A protein surface that mixes oily and charged side chains poses a chemical problem: a binder has to cover the first kind without leaving the second cut off from both water and a partner. This site on a DeoR family transcriptional regulator from Actinomycetes is such a surface, and the binder is an 85-residue minibinder with three helices. Every structure and effect here comes from a computer prediction of the interface, not from a measurement.

The target: MDLFKDAQFLSLLFEQPYCRINSVVERCGVSRQTASTWLHALVEAGLLSDVKSGRELLFVNHDFLAVLTRPE

The starting binder: HDYLEEFLERVARYIEAGRLDVAKRRLEALKSRIERMHEKVVETLKTGKLSESQFNLFTLLKSMLEQKIEKLEKKIEAVEKAMAS

Backbone model:
């Protein structure tokens, strides 16, 4: 059961160069607390950065952002 | 909202338009970033903040993405061969 939610979480990270806590909640069906814990663990590990964008906290994969959103 | 699929679709359109140099550069850039992510995930595993099952799932997703990239690379080769005829 937790393995399935892990798969959904990791798939989201490959689809999106950035996401919010609610993105994980909606995709994975986990609580906001669980989503926050997961995302901050990846920030601590250096895979993501937490960035304020106005009133929102975004979790950014800079490697993917650099390539996936670049104009051609 | 699948940014990765949109990226791959754009590469396919570059190939169809004959812009093979752009398609190649975009795919190489993606491959390079995937490898940097893999390095960070390996380090996360060593620190105990990522489970072995999460690492295995990441590796599977990476492999599936690499297969999609290879398919596009083979299309580029086919177009190059046709243009050289």

Each round alters the running best and is compared with it. Residues are the binder's unless introduced as the target's.

Q: Asp2 lies against the target's like-charged Glu15, and Leu65 in helix 3 touches target Phe14. Is binding impaired by D2N+L65V?

A: Not at all; it's predicted to be enhanced, and both changes carry forward. Asn2 and Val65 keep the same neighbours. Relief of charge repulsion is a plausible reason, though neither change is tested alone.

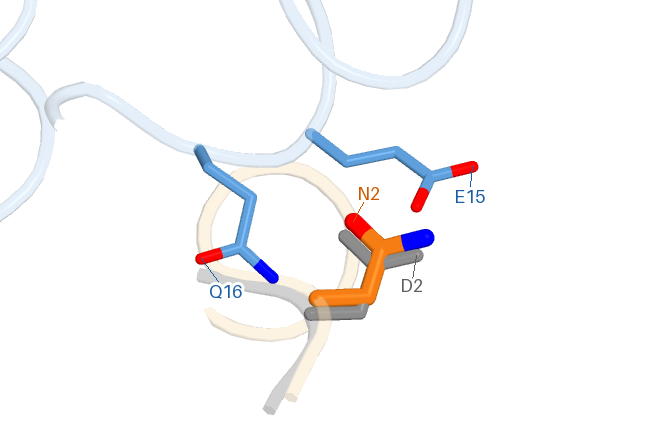
D2N beside target Glu15 and Gln16, with the old side chain gray, the new one orange and target residues blue. The close-ups each come from a single predicted structure, whose polar contacts are dashed; some don't hold up in repeat predictions, and the text doesn't count them.

Q: Phe7 in helix 1 rests on target Val67 and Leu68. In helix 2, Leu30 meets target Phe64 and Val67, and Arg36 forms a salt bridge with target Asp63. Does F7E+L30Y+R36Q make this a weaker binder?

A: Yes, far weaker by prediction, so it is dropped. The variant cannot be placed reliably, leaving its contacts unknown. Putting charge against oily residues, crowding the interface and removing a salt bridge could each contribute.

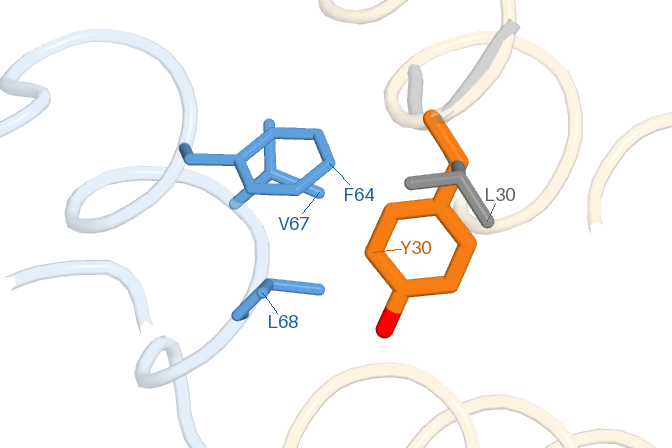
L30Y laid onto the earlier design's pose, with target Phe64, Val67 and Leu68.

Q: Arg33 in helix 2 pairs with target Asp63 and leans on target Val67. Would R33M make the binder better?

A: Probably, yes: the predicted gain is large, and the change stays. Met33 gives up the salt bridge but still touches both residues and adds target Phe64. A flexible, nonpolar side chain seems to suit this largely oily spot better than a charge that is costly to take out of water.

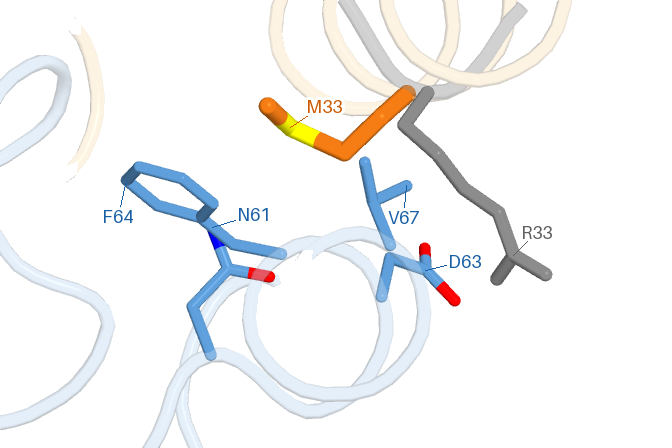
R33M among target Asn61, Asp63, Phe64 and Val67.

Q: Arg25 in helix 2 only grazes target Glu72, while Phe58 in helix 3 sits against target Phe14. Can the R25T+F58L variant out-bind the running best?

A: No, it is predicted to fall short. Thr25 stays peripheral and Leu58 still reaches target Phe14, but Leu57 loses target Leu10. Giving up contact between aromatic rings may be the cost.

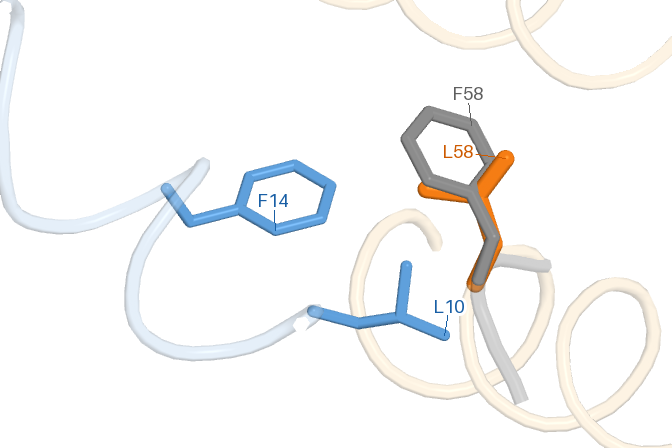
F58L with target Leu10 and Phe14.

Q: Arg26 in helix 2 now just brushes target Val67, Leu68, Arg70 and Glu72. Is binding preserved in the R26K variant?

A: Yes, essentially preserved in the prediction, and the running best stands. Lys26 skims target Arg70. Exchanging positive side chains at a loose contact probably alters little.

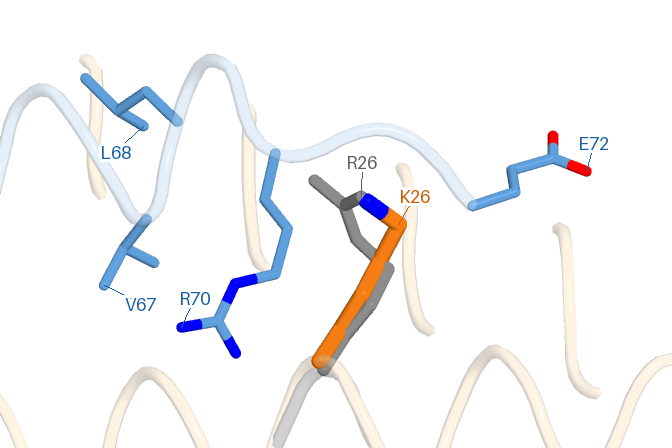
R26K near target Val67, Leu68, Arg70 and Glu72.

Q: Met33 covers target Asp63, Phe64 and Val67, and Gln54 in helix 3 hydrogen-bonds to target Asp6. What's the verdict on M33A+Q54L?

A: Unfavourable, with much weaker predicted binding. Ala33 reaches only target Asp63, and Leu54 trades the hydrogen bond for contact with target Leu10. Alanine looks too short to cover the oily patch, though the lost polar bond may matter too.

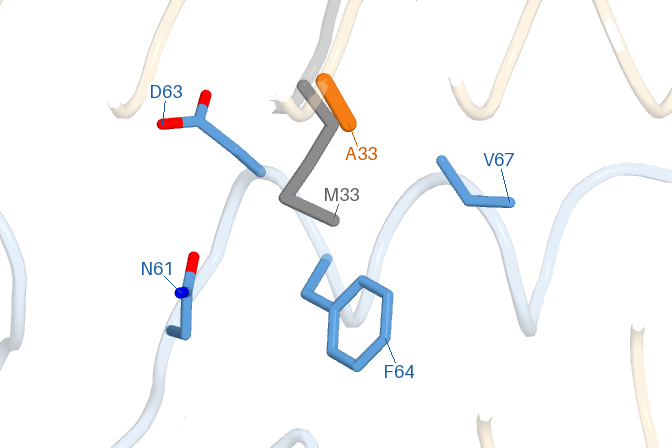
M33A with target Asn61, Asp63, Phe64 and Val67.

Q: Along helix 2, Arg26 and Ala29 make glancing contacts around target Val67 and Arg70, while Thr44 rests on target Ala45. Is binding impaired by R26K+A29E+T44L?

A: No, predicted binding is enhanced, and all three join the running best. Glu29 lies against target Val67 and forms a salt bridge with target Arg70, whose backbone accepts a hydrogen bond from Lys26. Leu44 stays on target Ala45. Since R26K alone is neutral, the new charge pair, the oilier Leu44 or the combination likely accounts for the gain.

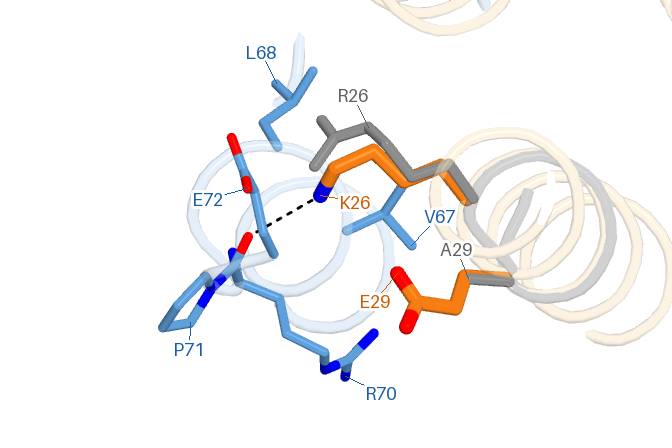
R26K+A29E beside target Val67, Leu68, Arg70, Pro71 and Glu72.

Q: Tyr3 in helix 1 touches target Gln16, Pro17 and Leu68 and hydrogen-bonds to target Tyr18. Phe58 and Leu61 both meet target Phe14, and Leu61 also reaches target Leu10. Does Y3A+F58M+L61H make this a weaker binder?

A: Yes, it is computed to be much weaker. Ala3 retains only a backbone hydrogen bond to target Glu15. Met58 and His61 both touch target Leu10 and Phe14, and His61 bonds to the backbone of target Ser11. Losing the tyrosine ring and putting a polar group on an oily surface are both plausible causes.

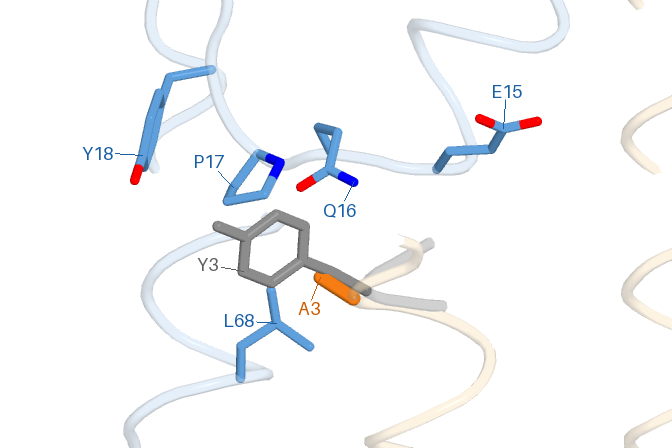
Y3A with target Glu15, Gln16, Pro17, Tyr18 and Leu68.

Q: Val41 in helix 2 scarcely reaches target Leu47. Would V41A make the binder better?

A: Probably not; predicted binding looks unchanged, so valine stays. Ala41 has no consistent target contact, and Met37 loses target Leu47. The valine apparently contributes little here.

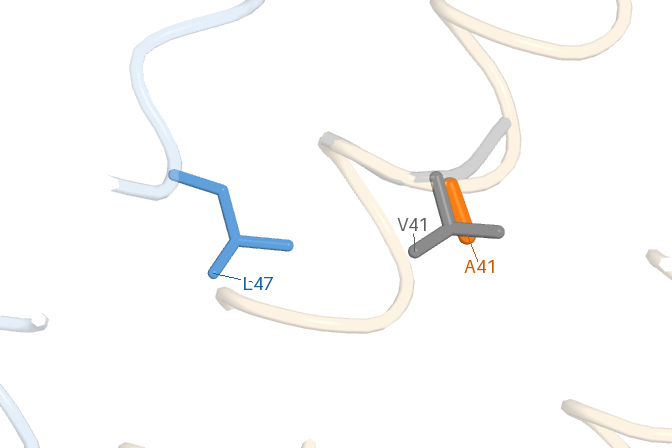
V41A near target Leu47.

Q: Phe7 lies on target Val67 and Leu68, Arg36 pairs with target Asp63, and Leu61 spans target Leu10 and Phe14. Can F7Y+R36M+L61I out-bind the running best?

A: No, it ties in the prediction and is set aside. Tyr7 and Ile61 keep those neighbours, with Ile61 adding target Ser11. Met36 cannot form the salt bridge, but Lys40 now pairs with target Asp63, which may compensate.

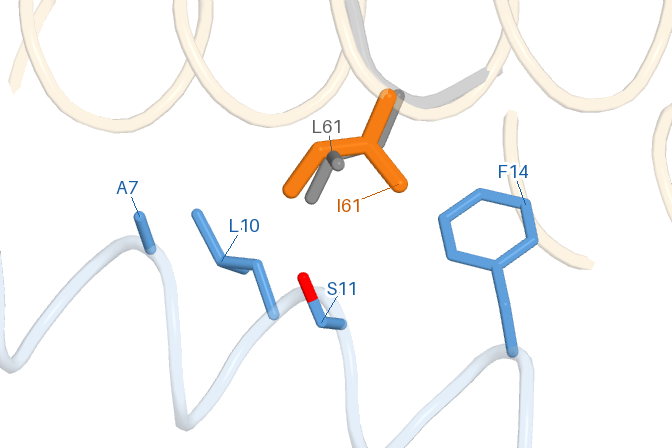
L61I with target Ala7, Leu10, Ser11 and Phe14.

Q: Leu4 in helix 1 touches target Phe14, while Phe7 and Met33 cover the patch around target Val67. Is binding preserved in the L4V+F7M+M33L variant?

A: No, it's predicted to be reduced. Val4 meets target Phe64 instead, and Tyr3 loses its bond to target Tyr18. Met7 and Leu33 keep their predecessors' partners. All three remain nonpolar, which suggests that shape matters as well as oiliness.

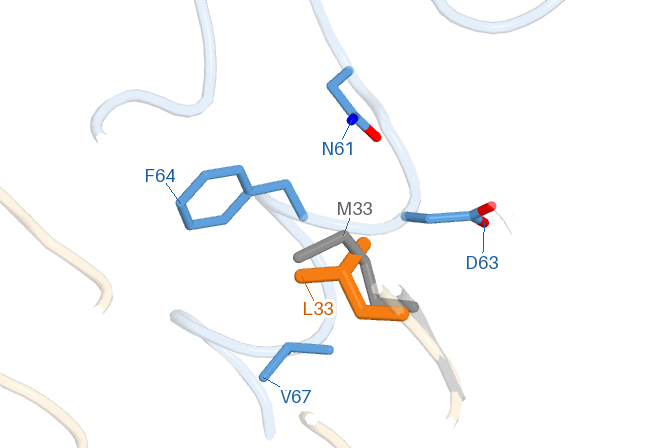
M33L among target Asn61, Asp63, Phe64 and Val67.

Q: Leu57 in helix 3 nestles among target Leu3, Asp6, Ala7 and Leu10. What's the verdict on L57F?

A: Neutral. Modelled binding is unchanged, and leucine stays. Phe57 meets the same residues, so there seems to be room for a ring but no reward for it.

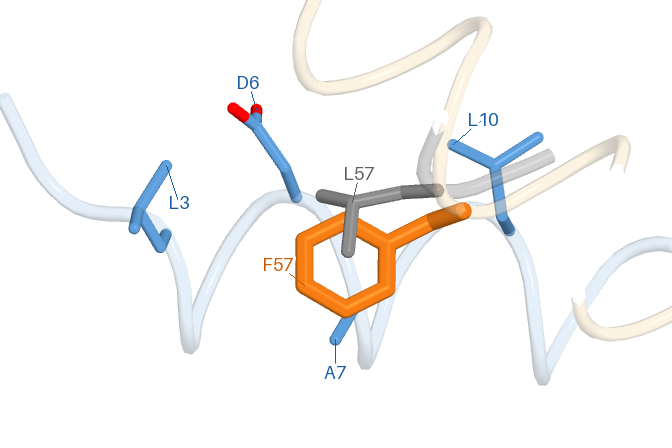
L57F against target Leu3, Asp6, Ala7 and Leu10.

Q: Leu4 in helix 1 and Lys62 in helix 3 both contact target Phe14. Is binding impaired by L4K+K62N?

A: Yes, severely impaired in the prediction. Lys4 hydrogen-bonds to the backbone of target Phe14 and touches target Phe64, while Asn62 keeps the old contact. That bond probably cannot repay the cost of bringing a charge among aromatic rings, although K62N may share the blame.

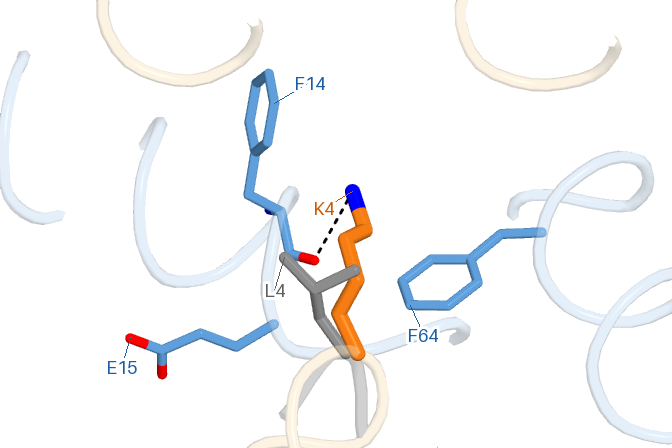
L4K with target Phe14, Glu15 and Phe64.

Q: Glu29 pairs with target Arg70, and Met33 rests on target Asp63, Phe64 and Val67. Does E29M+M33Y make this a weaker binder?

A: Yes, it is expected to be weaker. Met29 keeps its neighbours but loses the salt bridge. Tyr33 keeps the methionine's partners and adds a hydrogen bond to target Asn61. The lost charge pair or the bulkier, stiffer ring may outweigh that addition.

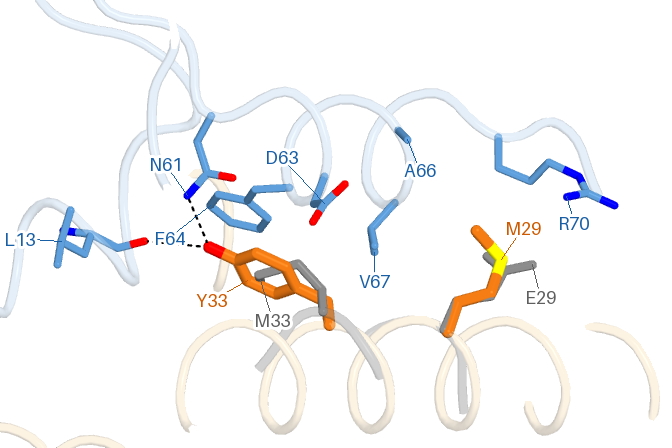
E29M+M33Y with target residues including Asn61, Asp63, Phe64, Val67 and Arg70.

Q: Val22 in helix 2 touches Glu72 at the end of the target chain. Would V22I make the binder better?

A: Probably not; the prediction looks unchanged, and valine is retained. Ile22 touches the same glutamate, which presumably offers little to extra hydrocarbon.

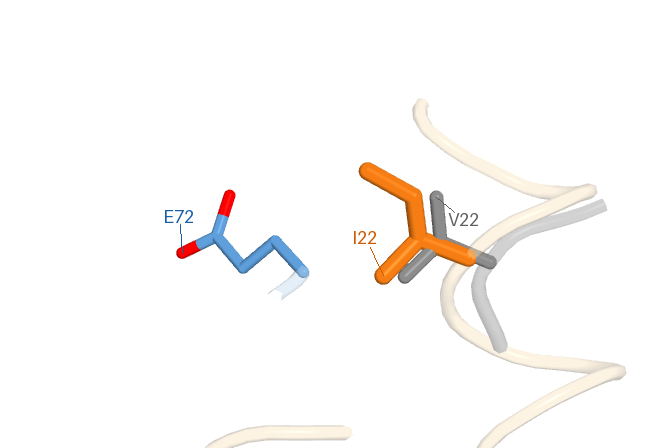
V22I beside target Glu72.

Q: Asn2 lies against target Glu15, Met37 in helix 2 covers target Leu13, Phe14 and Leu47, and Leu57 sits among target Leu3, Asp6, Ala7 and Leu10. Can N2Y+M37V+L57E out-bind the running best?

A: No, it is predicted to fall far short. No trustworthy arrangement of the complex emerges, so any reason is tentative. Glu57 would bring negative charge into an oily spot beside target Asp6, and Val37 would have less reach than methionine.

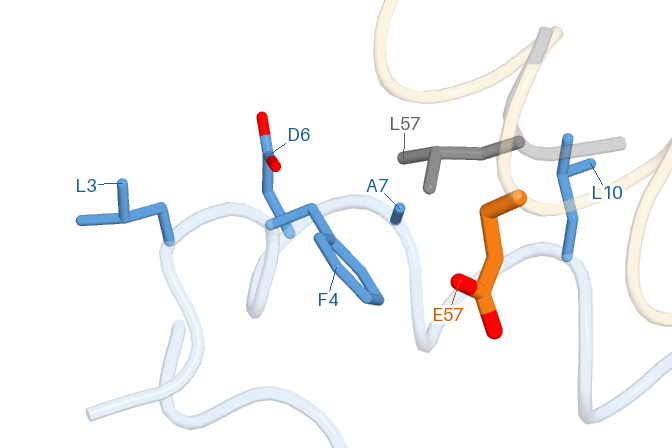
L57E with target Leu3, Phe4, Asp6, Ala7 and Leu10.

Q: Val22 still rests against target Glu72. Is binding preserved in the V22M variant?

A: Yes, computed binding is essentially preserved, and the change is not adopted. Met22 keeps that contact. As with isoleucine, this position seems indifferent to a larger nonpolar side chain.

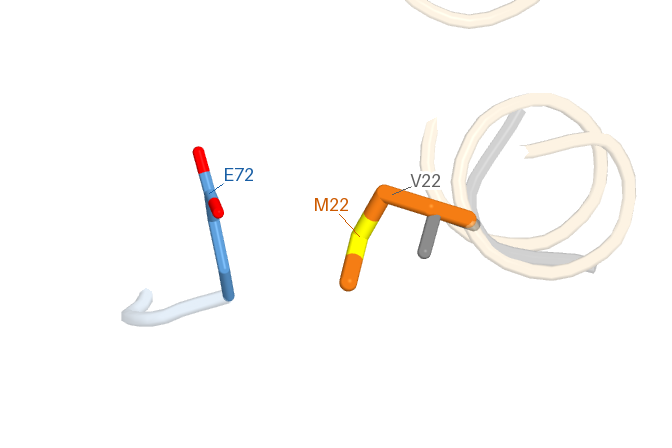
V22M beside target Glu72.

The overall best design comes from round seven and carries D2N+R26K+A29E+R33M+T44L+L65V. It is predicted to bind far better than the starting design, with a confidently modelled interface.

Its sequence: HNYLEEFLERVARYIEAGRLDVAKRKLEELKSMIERMHEKVVELLKTGKLSESQFNLFTLLKSMVEQKIEKLEKKIEAVEKAMAS

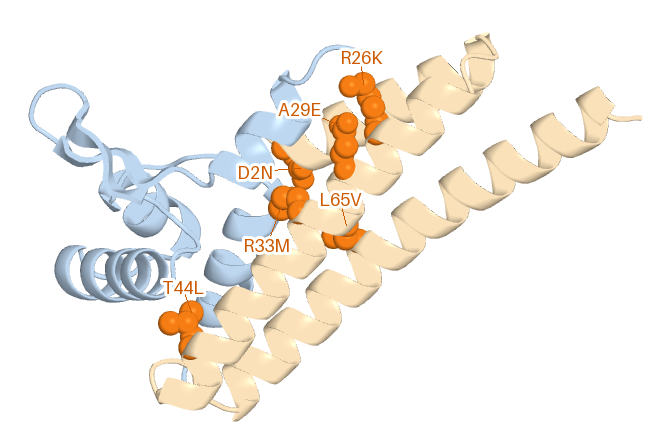
The final complex, with the target pale blue, the binder pale orange and side chains that differ from the start as orange spheres.

The predictions favour a binder that covers this target's oily surface with well-fitted nonpolar side chains. The clearest case is methionine at position 33, over target Phe64 and Val67, with an aromatic ring at position 7 on target Val67 and Leu68. Leu4, Met37, Phe58, Leu61 and Val65 gather around target Phe14, leucine or phenylalanine at position 57 covers target Leu3 and Leu10, and Tyr3 supplies both a ring and hydrogen bonds. Most of these positions were altered only in groups, so their individual importance is inferred.

Around the edge, the predictions favour compatible charges: neutral Asn2 beside target Glu15, and Glu29 opposite target Arg70. Positions 22, 26 and 41 tolerate the mild changes tried. What they suggest avoiding is charge at positions 4, 7, 33 and 57, trimming Tyr3 or Met33 to alanine, and trading a good nonpolar fit for an extra hydrogen bond.